The binder covers a patch of cobalt-precorrin-5A hydrolase from Pseudomonas where helix ends meet loops and the edges of strands. This surface offers exposed backbone groups for hydrogen bonding, some hydrophobic side chains and a scattering of charges. None of the binders described here has been made or tested, so all structures and effects on binding are predictions.

The target sequence is: MNEVRDRPLWVVGLGCQRGCSALELRLLMEDGLRECRLELADVAAIASIDDKSDEEGLLELGRGLGLTIGFFSARELATYESQLSHRSDIAFERTGCYGVAESAALAMATRLTGSPATLAIPRRKSPHATFALATAI

The starting design, a 65-residue minibinder, is: SDELERAFRIVQRLLQIAQRMLAYYQRHGGGDEAVIRMIRRLIRILARLRFRINQRIRREERARQ

Predicted starting complex, target first:
Amino acid sequence: MNEVRDRPLWVVGLGCQRGCSALELRLLMEDGLRECRLELADVAAIASIDDKSDEEGLLELGRGLGLTIGFFSARELATYESQLSHRSDIAFERTGCYGVAESAALAMATRLTGSPATLAIPRRKSPHATFALATAI
Amino acid sequence: SDELERAFRIVQRLLQIAQRMLAYYQRHGGGDEAVIRMIRRLIRILARLRFRINQRIRREERARQ
């Protein structure tokens, strides 16, 4: 990290099954961020699909970390299909989205910056959740 | 230091507020482009400030070890 004014924004995208705990989500997030030598404190926001806007584990995670969670419709996330590193037919059947974590991260990074976003870390999995990291300048 | 930790939390709260403002203006008006641009600039400034404060906190922690 050389120039503060050129520092990108980092956004974590999360997908989860119903009832996924905040602890599982947090551990998955910490493990993923470690790949880029980033801390939770470096994350500007979390994002997910709006089907999960009532998942208590996800909401508890956002509150505990002091991070905004951006929720997006499947239609909004569909615009990022060409940027996905992996497409899940099962995810599509359940949510209407081929890659919730990746597309939500991209969508939120684009929202916050108005700039094209890229994946910094493609999808990572835990038993009940998925993680991705996106960035934009 | 306690002052740095407090500053971090204040900046983090401001960042959340700015993001809520952005969501509001994007949802409610097809948004004034000038206002949206200003809020995005504010988000970048706040994120940079949070990063600098966190770096100082981490430096203090390493110095104590």

The binder's first helix runs past the target's L65 to T68 and on to R111 and L112. Its second helix reaches from the target's R111 to G114, past the N-terminal segment, to the stretch from E39 to V43. Every replacement is in the binder, and each trial is made from, and compared with, the best design so far.

The first trial combines Q26→M and R48→H, and the predicted effect on affinity is beneficial. On the first helix, Q26 only grazes the target's R111, whereas methionine lies against it. On the second, histidine keeps the contact of R48 with the target's V4 and gives up that with R5. Better nonpolar contact and less positive charge near a target arginine could each help. Both replacements are carried forward.

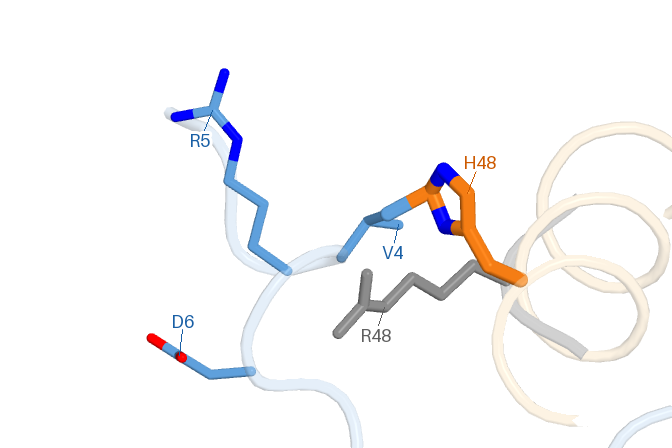
R48→H beside the target's V4, R5 and D6, with the old side chain gray, the new one orange and target residues blue, as in all close-ups. Here and below, any dashes link polar atoms that lie close in one sampled model; only those that persist from model to model count as bonds in the text.

For I43→Q with R50→Y, the computed binding is far weaker, and the pair is dropped. The variant has no reliable placement on the target, so its contacts are unknown. The replacements put a polar group near the target's hydrophobic L9 and L112 and remove the arginine that hydrogen-bonds to the backbone of the target's A41 and V43. Either could contribute.

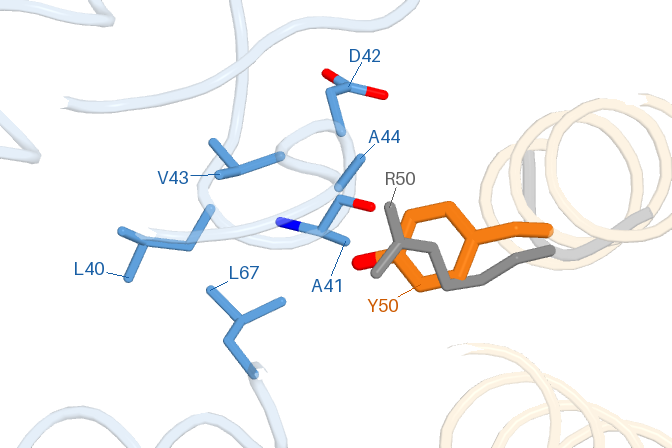
R50→Y, laid onto the earlier design's pose, near the target's L40 to A44 and L67.

Together, I43→L and F51→Q make predicted binding little different. Leucine settles more fully against the target's L112 than isoleucine does. Glutamine trades the contact between F51 and the target's R7 for a hydrogen bond to the target's D42, suggesting that this second-helix site can accept a polar residue. Neither is kept.

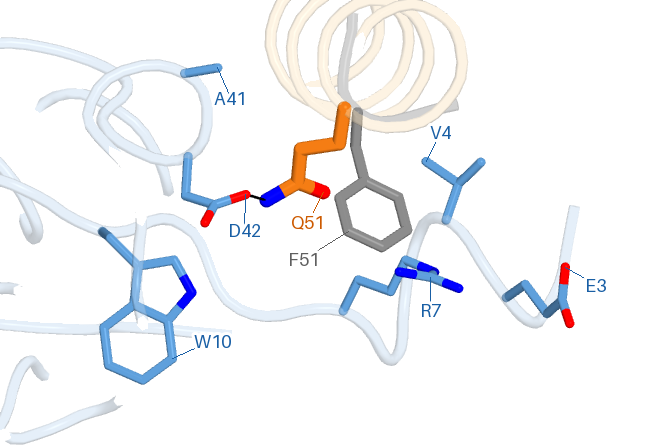
F51→Q near the target's V4, R7, W10 and D42.

If the binder is given L15→Y and H48→Q, it is expected to bind the target worse. Tyrosine rests against the target's A44, which L15 of the first helix scarcely reaches, while glutamine loses the contact of H48 with the target's V4. That loss, or a poor fit of the bulkier ring, might be responsible. The pair is discarded.

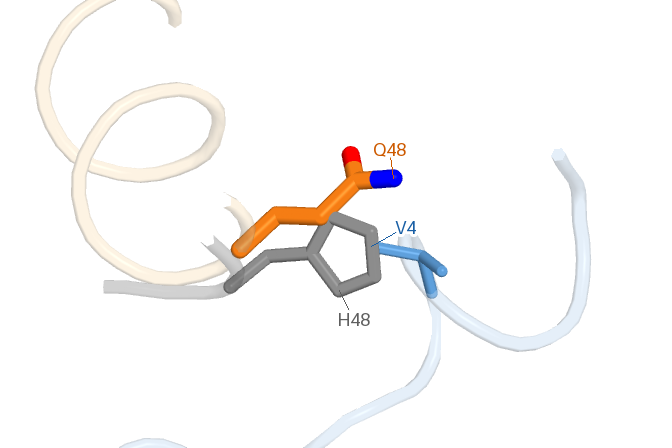
H48→Q beside the target's V4.

In our calculations, Q12→R with I43→L is predicted to weaken binding, and is set aside. Like glutamine, the arginine hydrogen-bonds to the backbone of the target's L65 and touches G66, and leucine again meets the target's L112. Since I43→L was tolerated with a different partner, suspicion falls on Q12→R, although the contacts do not explain the loss.

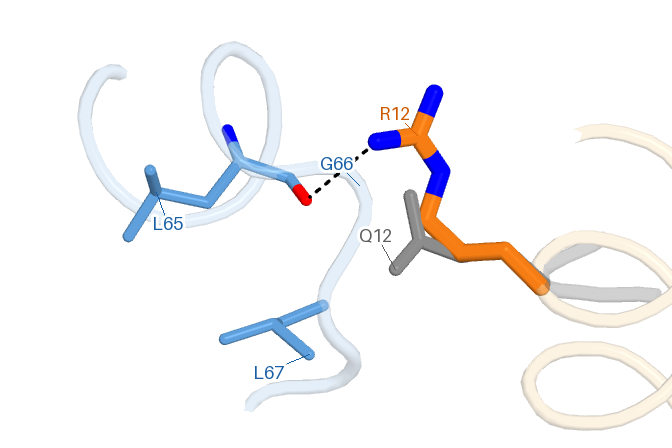
Q12→R beside the target's L65, G66 and L67.

For R40→Q with H48→Y, essentially no effect on affinity is expected. Glutamine preserves the hydrogen bond from R40 to the backbone of the target's R111 and the contacts with L112 and T113, losing only G114. A positive charge therefore seems dispensable at this end of the second helix. Tyrosine touches the target's R7 as well as V4, but with no net gain the best design so far stands.

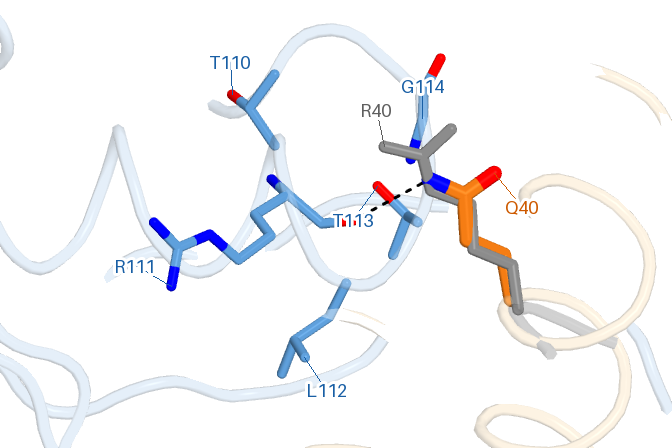
R40→Q beside the target's T110 to G114.

The binding computed for Q19→N with F51→H is much weaker. The binder's Q19 hydrogen-bonds to the backbone of the target's A44 and lies against T68 and L112. Asparagine, one carbon shorter, retains only T68. Histidine gains hydrogen bonds to the target's R7 and D42, so lost reach at position 19 is the more plausible cause. Both are rejected.

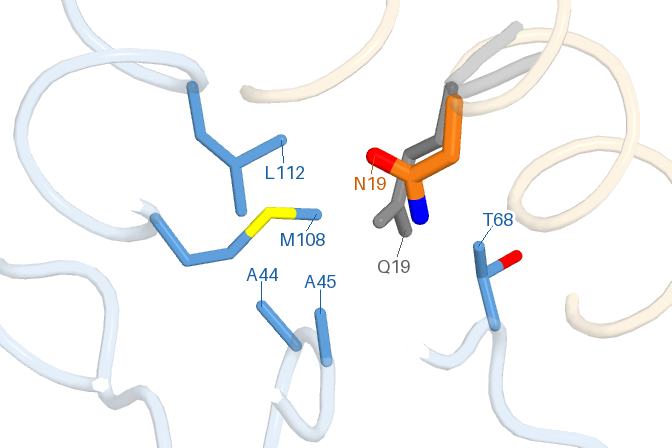
Q19→N among the target's A44, T68, M108 and L112.

Combining R50→H and F51→K makes modelled binding about the same. Histidine loses the backbone hydrogen bonds of R50 and merely brushes the target's A41, while lysine forms a salt bridge with the target's D42. The new charge pair may offset the lost bonds, or both may matter little. The pair is not adopted.

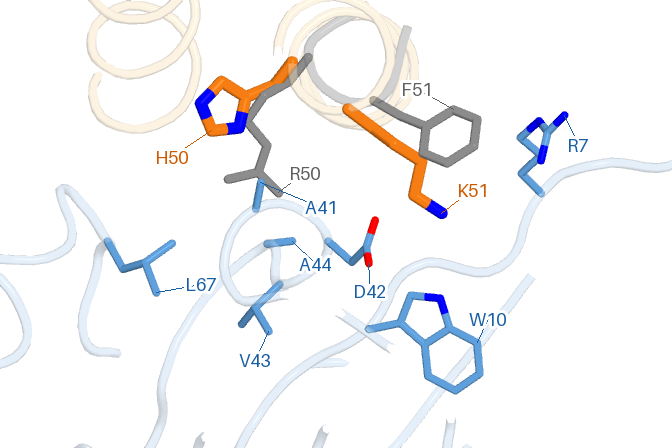
R50→H and F51→K near the target's R7, W10 and A41 to A44.

Given Q19→V and R44→L, the binder will likely bind no differently, by prediction, and neither is retained. Valine cannot hydrogen-bond to the target's A44, but unlike asparagine it touches both T68 and L112, hinting that nonpolar contact counts for more here. Leucine exchanges the hydrogen bond between R44 and the backbone of the target's I137 for contacts with V4 and L9. The binder's Q16 also gains a hydrogen bond with the target's T68.

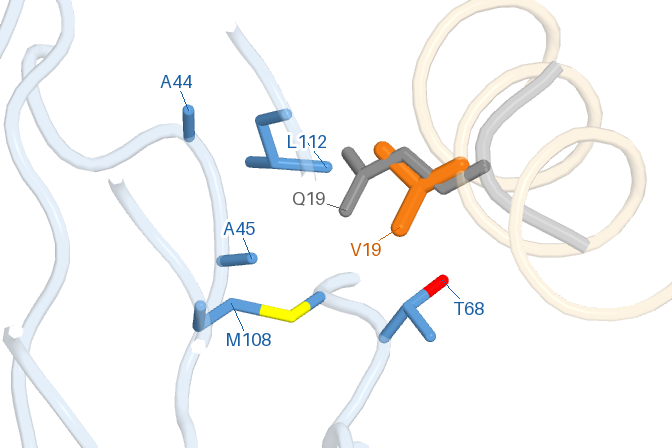
Q19→V among the target's A44, T68, M108 and L112.

In the calculations, Q12→S with I43→M is predicted to weaken binding greatly. Serine loses the hydrogen bond to the backbone of the target's L65 and hardly reaches G66. Methionine meets the target's L112, and the binder's Q16 and Q19 gain contacts with the target's L67 and T68, respectively. The short serine is a reasonable suspect, though its effect is not isolated. The variant is abandoned.

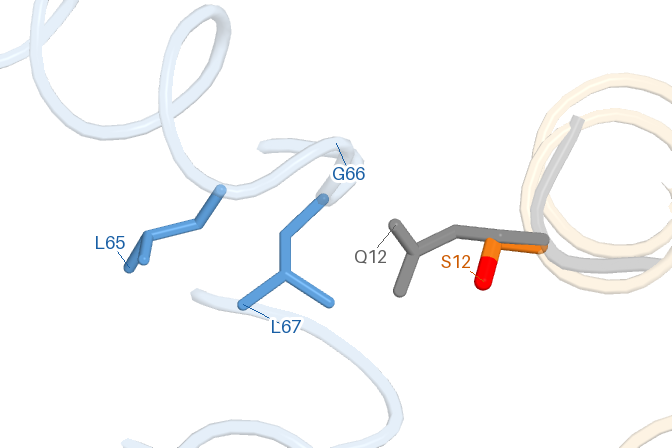
Q12→S beside the target's L65, G66 and L67.

The predicted effect on affinity of R40→K with F51→L is strongly detrimental, and no dependable complex emerges. Lysine keeps the charge of R40 but might not reproduce its hydrogen bond to the backbone of the target's R111. Leucine offers no polar group to the target's nearby R7 and D42. Without a structure, both explanations are conjecture. Neither replacement is kept.

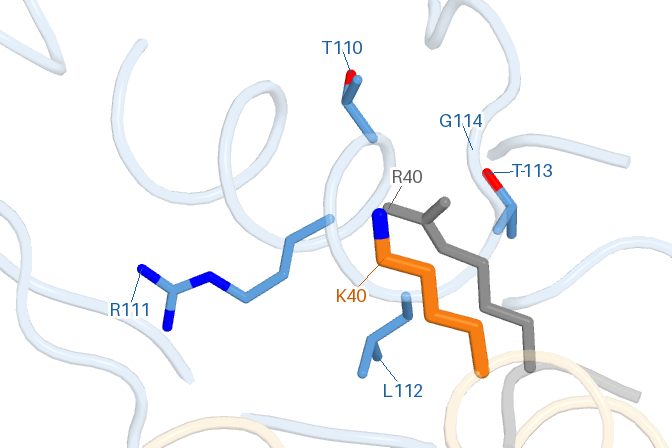
R40→K near the target's T110 to G114.

For M26→I with H48→S, computed binding is essentially unaltered. Isoleucine lies against the target's R111 as methionine does, serine makes no lasting contact, and the binder's Q19 gains a hydrogen bond to the target's T68. The contact of H48 with the target's V4 thus appears expendable, which points toward L15→Y in the fourth trial. M26 and H48 stay.

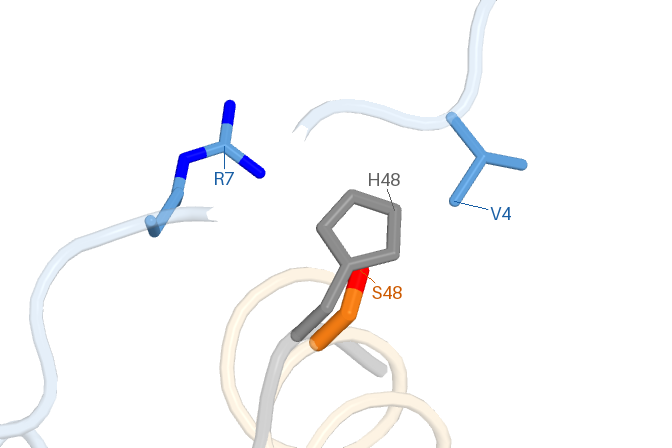
H48→S near the target's V4 and R7.

Pairing R40→V with F51→T makes predicted binding far weaker, and the binder shifts on the target. Valine touches the target's L9 and L112 but cannot hydrogen-bond to the backbone of R111, and threonine finds no consistent partner. The disturbance reaches the first helix, where Q12 and Q16 lose the target's G66 and Q19 rearranges around the target's L67 and T68. The old side chains may help hold the binder in register, and they remain.

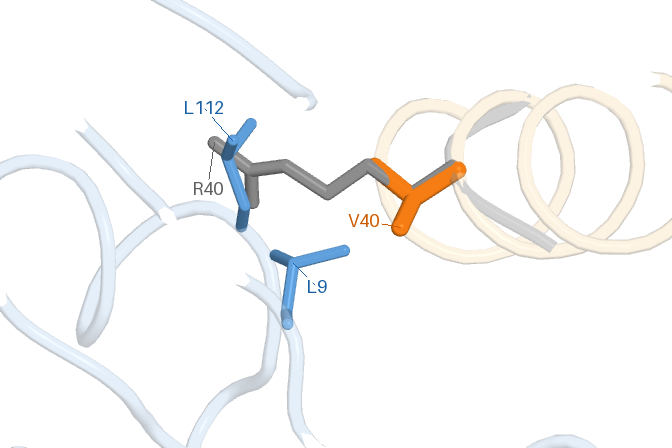
R40→V, with the old binder laid onto the new pose, beside the target's L9 and L112.

If the binder receives L22→R and F51→I, it is expected to bind much worse, and it cannot be placed with confidence. L22, on the first helix, lies against the target's R111 and L112, so an arginine there would probably bring like charges together and spoil a hydrophobic contact. Isoleucine, like leucine earlier, cannot pair with the target's D42. The two effects cannot be separated, and both replacements are dropped.

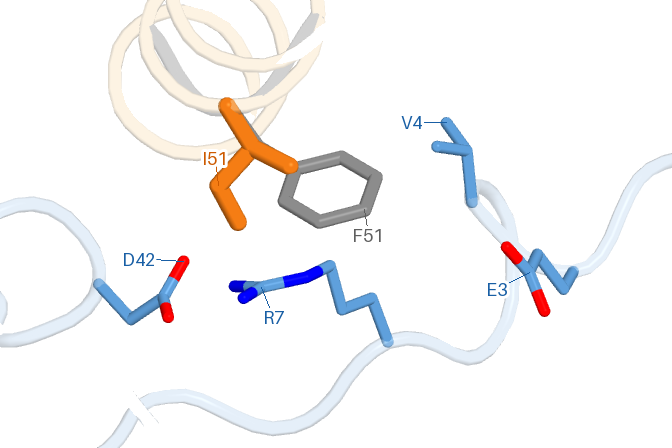
F51→I, laid onto the earlier design's pose, near the target's E3, V4, R7 and D42.

In our calculations, A47→Y with F51→R is predicted to strengthen binding. A47, in the middle of the second helix, only just reaches the target's L9. Tyrosine spans that space, setting its ring against the target's L9, D42 and A44 and hydrogen-bonding to the backbone of W10 and D42. Arginine forms a salt bridge with the target's D42, and the binder's Q19 gains a hydrogen bond to the target's T68. Tyrosine's combination of a ring and a hydroxyl seems well matched to this partly polar site, though arginine may share the credit. This variant becomes the best design so far.

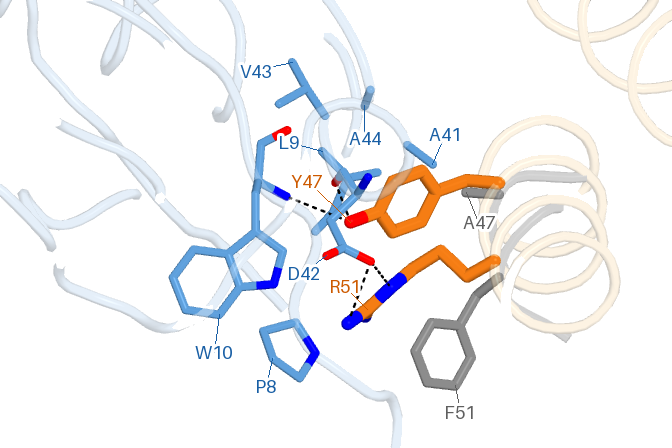
A47→Y and F51→R beside the target's P8 to W10 and A41 to A44.

No appreciable effect on affinity is expected from R40→Q with Q55→R. Glutamine again holds the backbone of the target's R111, and neither residue at position 55 engages the target steadily. Elsewhere, the binder's Q16, I43 and R44 gain contacts with the target's G66, L112 and T113, respectively, while the binder's Q19 loses its hydrogen bond to the target's T68. The pair is not carried forward.

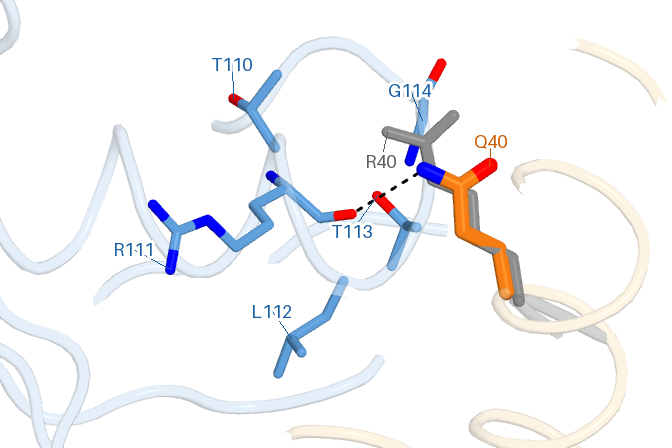
R40→Q near the target's R111, L112, T113 and G114.

Binding computed for Q19→I with R58→K is practically unchanged, and neither is adopted. Isoleucine gives up the hydrogen bonds to the target's A44 and T68 but, like valine, stays against T68 and L112. Lysine preserves the salt bridge with the target's E39, so either basic residue appears to serve. The binder's Q16 also moves against the target's G66.

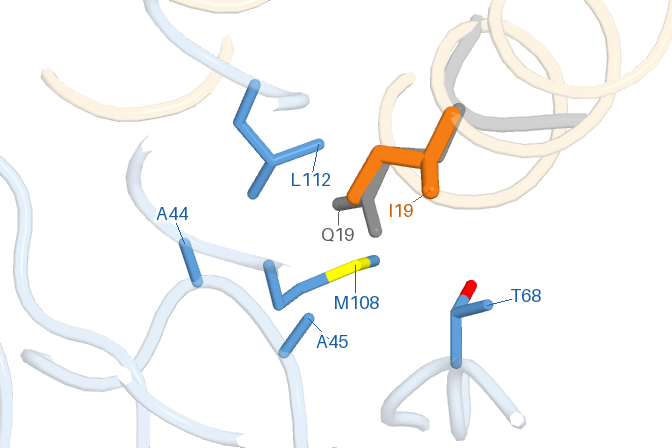
Q19→I among the target's A44, T68, M108 and L112.

The best design overall comes from the fifteenth trial. It carries Q26→M, A47→Y, R48→H and F51→R, and is predicted to bind better than the start, with a confidently modelled interface.

Its sequence is: SDELERAFRIVQRLLQIAQRMLAYYMRHGGGDEAVIRMIRRLIRILYHLRRRINQRIRREERARQ

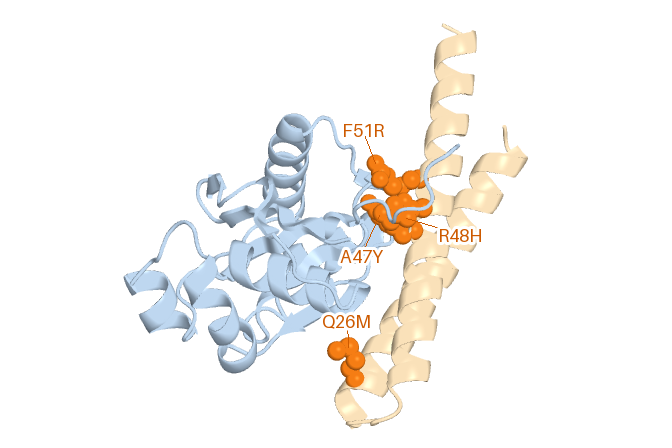
The whole final complex, with the target pale blue, the binder pale orange and side chains that differ from the start as orange spheres.

Because the replacements come in pairs, the preferences of individual binder positions are inferences. On the second helix, the predictions favor tyrosine at 47, reaching the backbone of the target's W10 and D42, together with arginine at 51 opposite D42. Position 40 suits arginine or glutamine, both of which hydrogen-bond to the backbone of the target's R111, and position 58 accepts arginine or lysine opposite the target's E39. The binder's R50 and N54 add hydrogen bonds along the same acidic stretch, while positions 44, 48 and 55 appear more forgiving.

On the first helix, the predictions favor glutamine at 12 beside the target's G66, and glutamine, valine or isoleucine at 19, touching both T68 and L112 of the target. Leucine at 22 and methionine or isoleucine at 26 provide nonpolar cover for the target's R111. They argue against serine or arginine at 12, tyrosine at 15, asparagine at 19, arginine at 22, lysine or valine at 40, and leucine, isoleucine or threonine at 51, as well as against pairing glutamine at 43 with tyrosine at 50.